# Minibinder mutations against a cyclic di-GMP-binding protein

The site on the cyclic diguanosine monophosphate-binding protein of Candidatus Tenderia electrophaga posed a mixed chemical problem: a binder had to cover nonpolar side chains while accommodating the acidic and basic groups around them. The changes in binding described here, like the structures, came from a computational model and were not observed experimentally.

Target sequence: MTDEKRRFSRIPFDATVLLSTGGKEWRTAMLDISLNGLLVRAPEDWDPVVGQQLNAEILFSDAGPVISAEVAVAHRQDGRVGLQVANIDVDSVAHLRRLVELNLGDAALLNRELELLNWK

Starting binder, 80 residues: SEEEYEKLFRKYMLAVYVLATIKAELEERGGYLDEEIKKKVRESQKKARSGDPEAMKEFIKVAIEVAKKYGFDELLKLLQ

This is the structural model for those sequences.
């Protein structure tokens, strides 16, 4: 019962992110997620540079949907790396939106995040 | 200019998120984006992802048309 509620109530913070660039791959934990980015634990063998671009695939269960996005390193601190979405297709955003809803627990907050993405 | 491109790219990304929101809200109500519209969205985004400014403008136009077609007036305002 508790495990079933966890599956539907919140995104597990240990969800897996596969990062790749230039033929190199890293597997790490997702720590947080938003409409335009994610926070991951820095892989031990990766030295991120702000602005570095990568592909990110987010896996939140064995059979769950894969979110695929091009991301850029936005910040790094204390063994954590902030990644900003640089490009993403509509279907992956639909999955990302669903995960953010589960993490926030309130779909109304997504509308405010959309307004913040309205870049004039 | 670089500044104009950045503004265009940001609006293109907003259009991606608006379309994803429309898709999600239709599905929540037991509906779906029409298959021809889904194909048009995918094909136009494929061209826009190359970074071509004219393709990005076309994708934004598709997002506006979809928001109008399905009556998503609040989301439409974000694109205009």
């Amino acid at each position: 019962m508790t495990d079933e509620k966890r599956r539907f109530s919140r995104i597990p913070f240990d969800a897996t992110v596969l990062l790749s660039t230039g033929g190199k791959e890293w597997r790490t934990a997702m720590l947080d997620i938003s409409l335009n980015g994610l926070l991951v634990r820095a892989p031990e063998d990766w030295d991120p540079v702000v602005g570095q671009q990568l592909n990110a695939e987010i896996l939140f269960s064995d059979a769950g949907p894969v979110i695929s996005a091009e991301v850029a390193v936005a910040h790094r601190q204390d063994g954590r790396v902030g990644l900003q979405v640089a490009n993403i297709d509509v279907d992956s955003v639909a999955h990302l939106r669903r995960l953010v809803e589960l993490n926030l627990g309130d779909a109304a907050l997504l509308n405010r995040e959309l307004e913040l993405l309205n870049w004039k | 200019s670089e500044e104009e491109y950045e503004k265009l790219f940001r609006k293109y990304m907003l259009a991606v998120y608006v379309l994803a929101t429309i898709k999600a809200e239709l599905e929540e109500r037991g509906g779906y984006l029409d298959e021809e519209i889904k194909k048009k969205v995918r094909e136009s985004q494929k061209k826009a992802r190359s970074g071509d400014p004219e393709a990005m403008k076309e994708f934004i136009k598709v997002a506006i048309e979809v928001a109008k077609k399905y009556g998503f007036d609040e989301l439409l305002k974000l694109l205009q």

The binder's first helix lay across the site, with its second helix beside target residues I88 to D91. Each design was made from the baseline, the best binder up to that point, and compared with it.

Design 1. Under V16T and K23Q, both in helix 1, predicted binding to the target was better. Binder V16 had packed against target I88 and V90, and threonine, similar in shape but more polar, kept these contacts and added D89. Q23 gave up the lysine's salt bridge to target D91 and only grazed A94, while binder M13 gained contact with target A86. The closer fit may have outweighed the lost charge pair, though neither mutation was tested alone. This became the baseline.

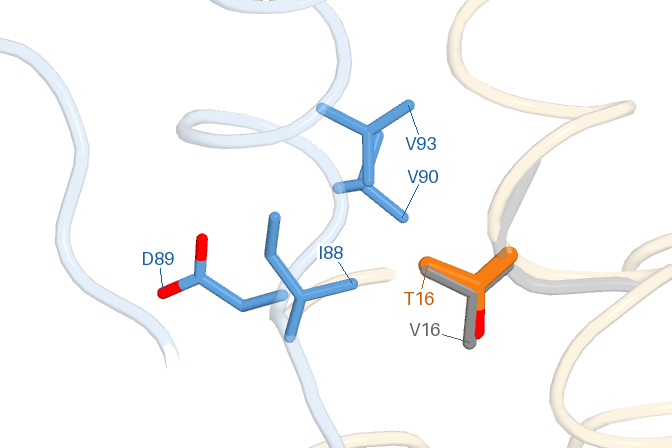
V16T beside target I88, D89, V90 and V93, with the old side chain gray, the new one orange and target residues blue. Each close-up shows one of several predicted models, with close polar atoms joined by dashes; the discussion ignores those that don't recur across predictions.

Design 2. The predicted binding call for Y12T with R49K was a large loss. Binder Y12, in helix 1, had only brushed target N87, while R49, in helix 2, had formed a salt bridge with target E70 and packed on I88. The variant could not be placed reliably on the target, so no new contacts could explain the loss. Both mutations were dropped.

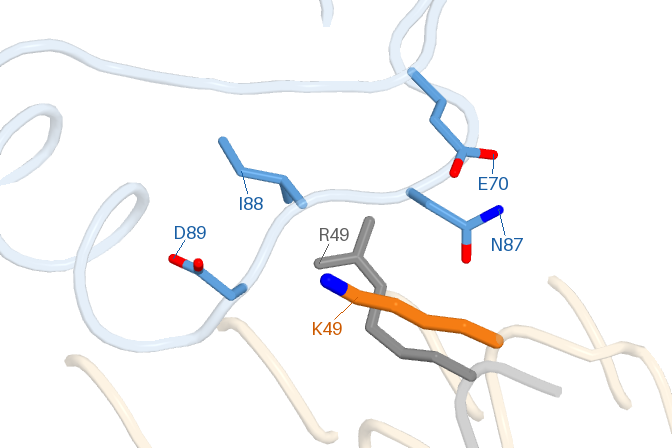
R49K near target E70, N87, I88 and D89.

Design 3. The modelled grip of the Y17D, R42Y variant loosened greatly, and it was discarded. Binder Y17 had rested among target L35, I88, V93, L114 and L117, hydrogen bonding to the L35 backbone, and R42 in helix 2 had paired with target D91. No dependable binding mode emerged. A short, charged aspartate would suit that nonpolar pocket poorly, although losing the salt bridge could also have contributed.

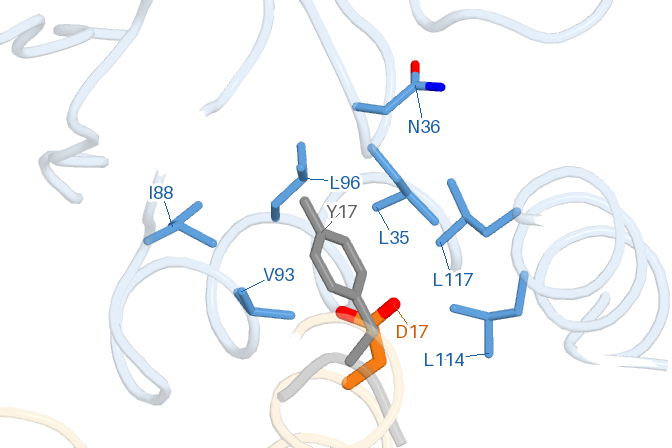
Y17D among target L35, I88, V93, L114 and L117.

Design 4. The M13R, S44T variant was compared with the baseline, and its predicted binding was judged better. Binder M13 had packed on target A86 and N87, whereas arginine hydrogen bonded to N36 and the V85 backbone. Position 44, in helix 2, made no lasting target contact before or after. Binder T21 gained a hydrogen bond to target R97, and F9 and L14 gained packing, while T16 and A24 lost some. The new polar contacts plausibly helped, and both mutations were carried forward.

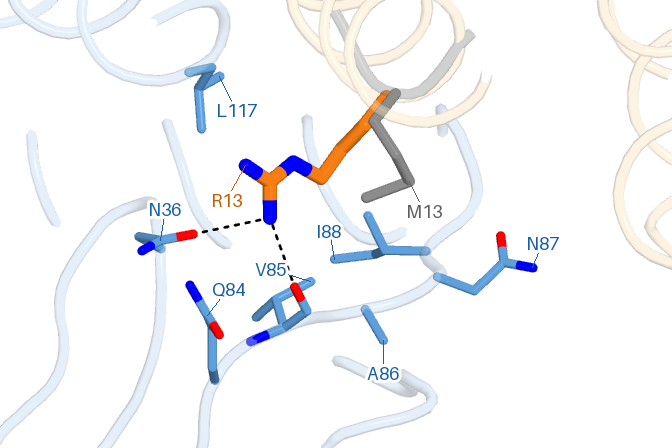
M13R near target N36, V85, A86 and N87.

Design 5. For this binder, R13Y with Y17N was predicted to hinder binding severely. The mutations removed R13's hydrogen bonds to target N36 and V85 and the Y17 ring from its pocket, and the model found no convincing complex. Asparagine is uncharged, so this result and design 3 together suggested that the pocket needed nonpolar bulk, though each included another mutation. The baseline stayed.

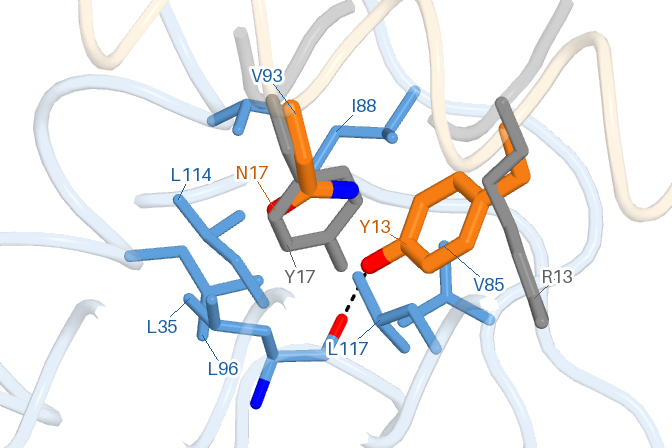
Y17N and R13Y with target L35, V85, I88, V93, L114 and L117.

Design 6. Under R13M and A24V, computed binding was far better. The restored methionine traded the arginine's hydrogen bonds for packing on target A86 and N87. Binder A24 had made no stable contact, but valine reached target A94, R97 and R98, and nearby binder E27 gained a salt bridge to R98. Valine probably filled a gap against the nonpolar stems of the arginines. Since design 4 had improved while losing M13, A24V was the likelier contributor, but it was not isolated. This became the baseline.

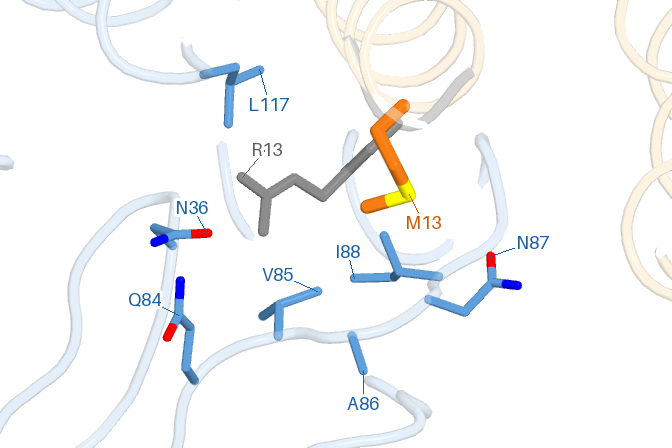
R13M near target N36, V85, A86 and N87.

Design 7. The binding call for R10E with A20R, both in helix 1, was a large predicted loss. Binder R10 had packed on target N118, and A20 had sat against V93 and A94. The variant's placement was uncertain. Arginine may have been too large for the space alanine occupied, though the charge reversal at position 10 could also have mattered. Neither mutation was kept.

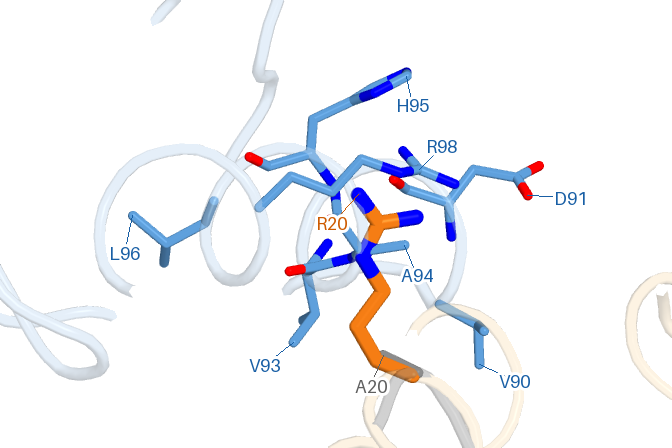
A20R near target V90, V93 and A94, with the variant overlaid on the baseline's pose.

Design 8. With E27S and L78M, the predicted grip neither tightened nor loosened appreciably. Serine replaced binder E27's salt bridge to target R98 with a glancing contact. In helix 4, methionine packed on target L114 and E115 as leucine had. The salt bridge appeared dispensable, and the baseline was unchanged.

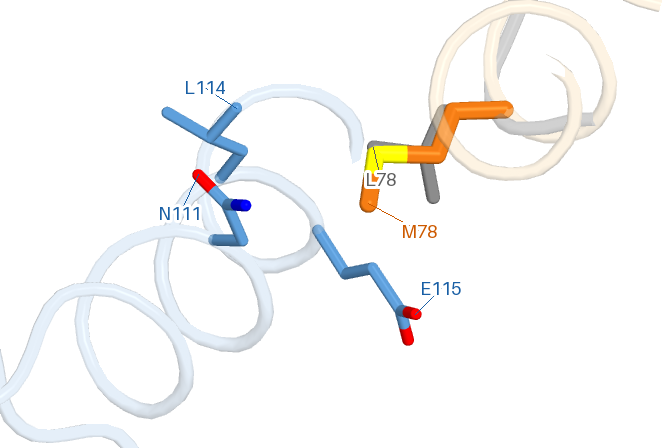
L78M beside target N111, L114 and E115.

Design 9. Against the baseline, the K11G, R49K variant was judged about equivalent in modelled binding and was not adopted. Binder position 11, in helix 1, had no persistent target contact either way. K49 packed on target D89, giving up the arginine's salt bridge to E70 and its contacts with N87 and I88. This tolerance pointed to Y12T as the likelier cause of the loss in design 2, although the baselines differed.

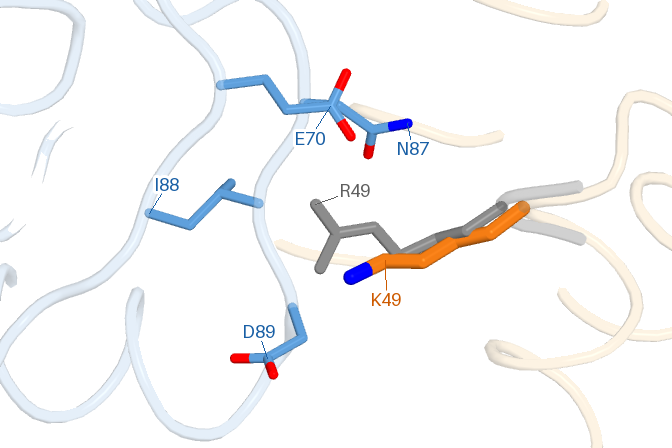
R49K alongside target E70, N87, I88 and D89.

Design 10. F59R with L79Y was predicted to hinder binding greatly, and the baseline stood. Binder F59, in helix 3, had packed on target V90, which arginine scarcely reached. Position 79, in helix 4, stayed off the target. Binder L14 and T16 lost packing, A20 and T21 gained some, and E25 came close to the like-charged target E101. Placing a charge beside V90, or disturbing the binder's own core, may have shifted helix 1.

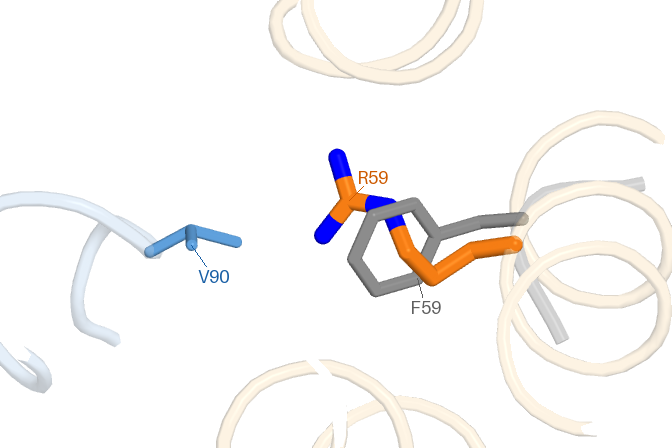
F59R next to target V90.

Design 11. Under A20G and R49M, predicted binding was essentially unaffected. Glycine only skimmed target V90, V93 and A94, where alanine had packed on the latter two. M49 lost the E70 salt bridge and lightly touched target N87, I88 and D89. Shrinking position 20 was thus tolerated, consistent with crowding as the problem in design 7. The mutations were not retained.

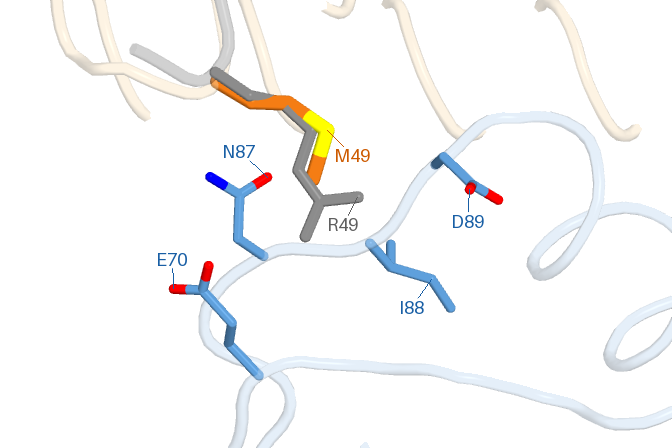
R49M near target E70, N87, I88 and D89.

Design 12. The computed binding call for L19W with Q45K was a large loss. Binder L19, in helix 1, had packed on target V90, and Q45, in helix 2, had hydrogen bonded to the backbone of I88 and V90. No reliable complex was obtained. Lysine cannot both donate and accept hydrogen bonds as glutamine does, and tryptophan may have crowded V90, so either could have been responsible. Both were dropped.

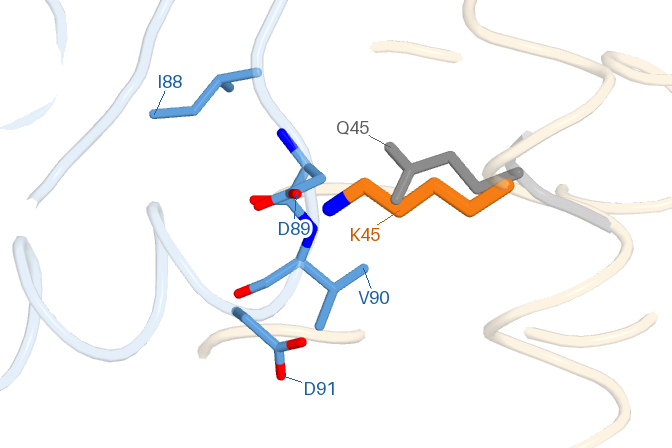
Q45K near target I88, D89, V90 and D91, with the variant superposed on the baseline's pose.

Design 13. The expected grip of the L78M, L79R variant loosened sharply, and it was set aside. Binder position 78 lost its packing on target L114 and E115, and position 79 still made no regular contact. Binder L14, T16 and E25 also lost contacts. Because L78M had been tolerated in design 8, L79R was the likelier cause. As may have happened in design 10, replacing this leucine could have upset the packing of the binder's own helices.

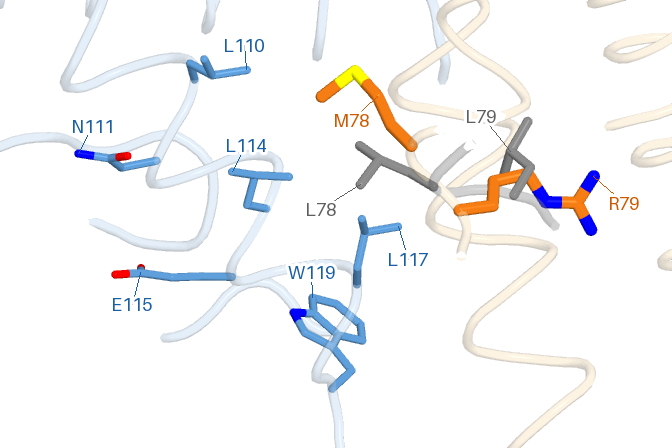
L78M and L79R near target L110, L114, E115 and L117.

Design 14. The L14V, E28K variant, altered in helix 1, was judged comparable to the baseline in predicted binding. The shorter valine kept contact with target L117 but lost L114. K28 turned a like-charge approach to target E101 into a salt bridge, but binder E25 moved near E101 and lost its hydrogen bond to N111. Gains and losses may have cancelled, and the baseline remained.

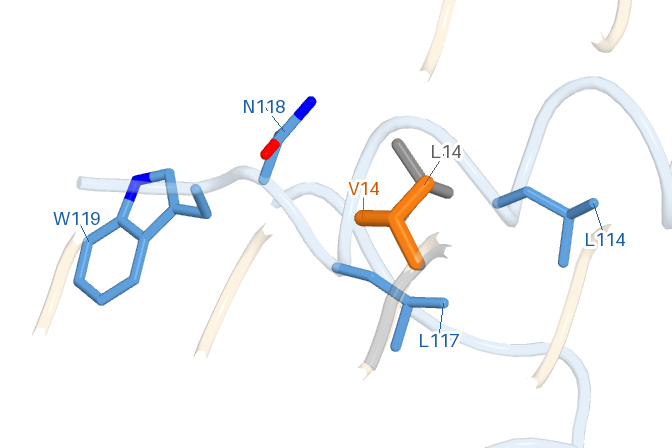
L14V beside target L114, L117, N118 and W119.

Design 15. For this binder, R42H with R49V was roughly binding-neutral in the model and was not carried forward. Histidine replaced the salt bridge to target D91 with a hydrogen bond and packing, while V49 made no sustained contact. Binder T16 lost its packing on target I88, and Q45 its hydrogen bond to that residue. Neither arginine appeared essential.

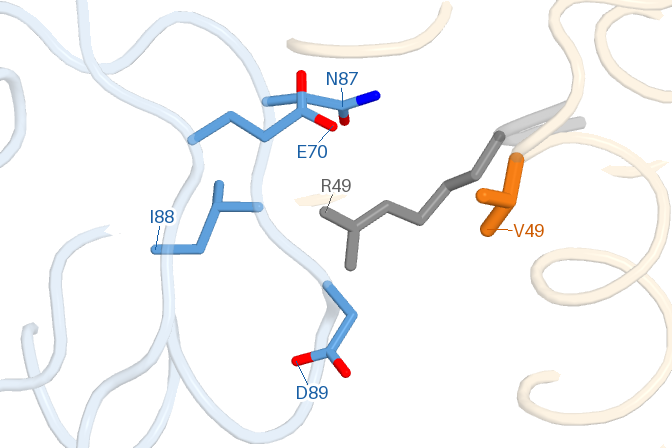
R49V near target E70, N87, I88 and D89.

Design 16. Under V24E and E25D, predicted binding was far worse. Binder E24 formed a salt bridge with target R97 but lost the valine's packing on A94 and R98. The shorter D25 no longer hydrogen bonded to target N111, and binder T21 lost its bond to R97. The new charge pair apparently could not compensate, and both mutations were rejected.

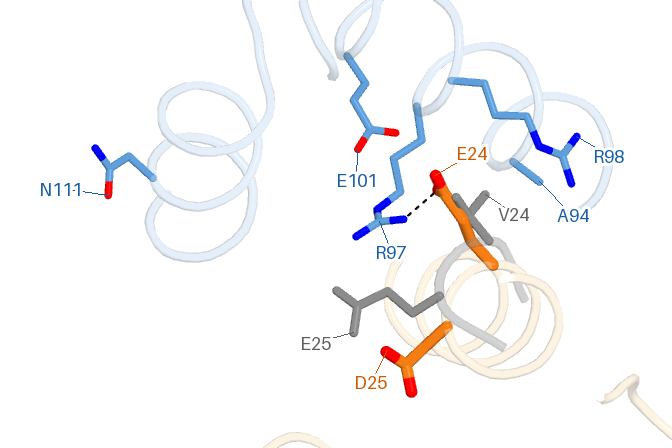
V24E and E25D with target A94, R97, R98, E101 and N111.

Design 17. The predicted binding call for K11M with R49Q was no real change, so the baseline held. Binder M11 grazed target N118, which lysine had not steadily reached. Q49 exchanged the arginine's E70 salt bridge and packing for a faint contact with target D89. Both positions again seemed peripheral.

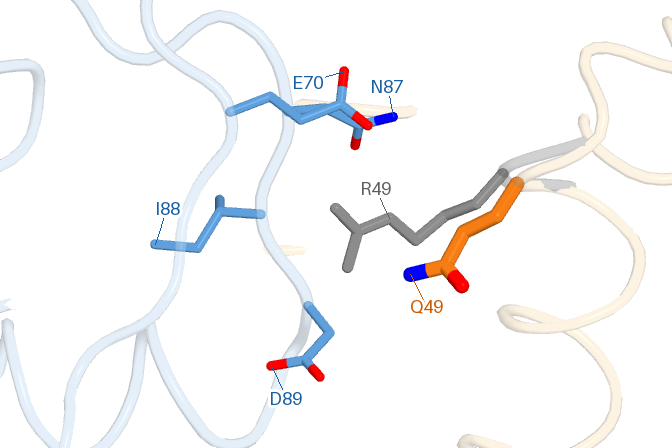
R49Q beside target E70, N87, I88 and D89.

Design 6 was the best overall, carrying V16T, K23Q, A24V and S44T, with M13 restored. It was predicted to bind far better than the starting binder, and its interface was modelled with confidence.

Final binder: SEEEYEKLFRKYMLATYVLATIQVELEERGGYLDEEIKKKVRETQKKARSGDPEAMKEFIKVAIEVAKKYGFDELLKLLQ

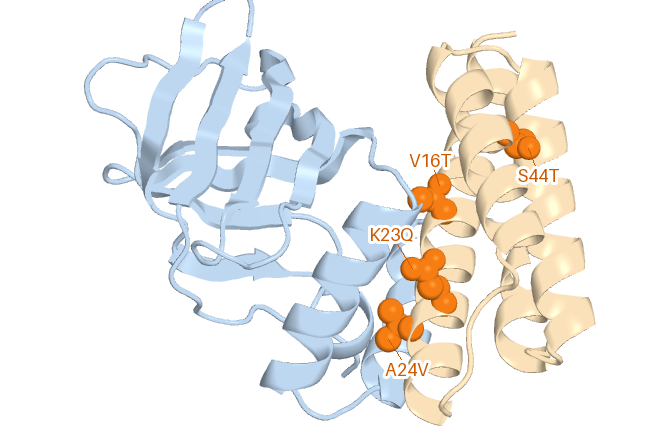
The whole final complex, with the target pale blue, the binder pale orange and side chains that differ from the start as orange spheres.

Because mutations came in pairs, the preferences at individual positions were inferences. The predictions favored a closely fitted helix 1, with tyrosine at binder position 17 in the pocket of target L35, I88, V93, L114 and L117, a small residue at 20 against V93 and A94, and valine at 24 against A94, R97 and R98. They also favored keeping binder T16, L19 and F59 around target V90, Q45 on the neighboring backbone, and probably Y12 and L79, despite their slight or absent target contact.

Salt bridges from binder positions 23, 27, 42 and 49 appeared replaceable. The changes to avoid, on these predictions, were short polar residues at 17, bulk at 20, charge at 24 or 59, and substitutions that might disturb the binder's own core.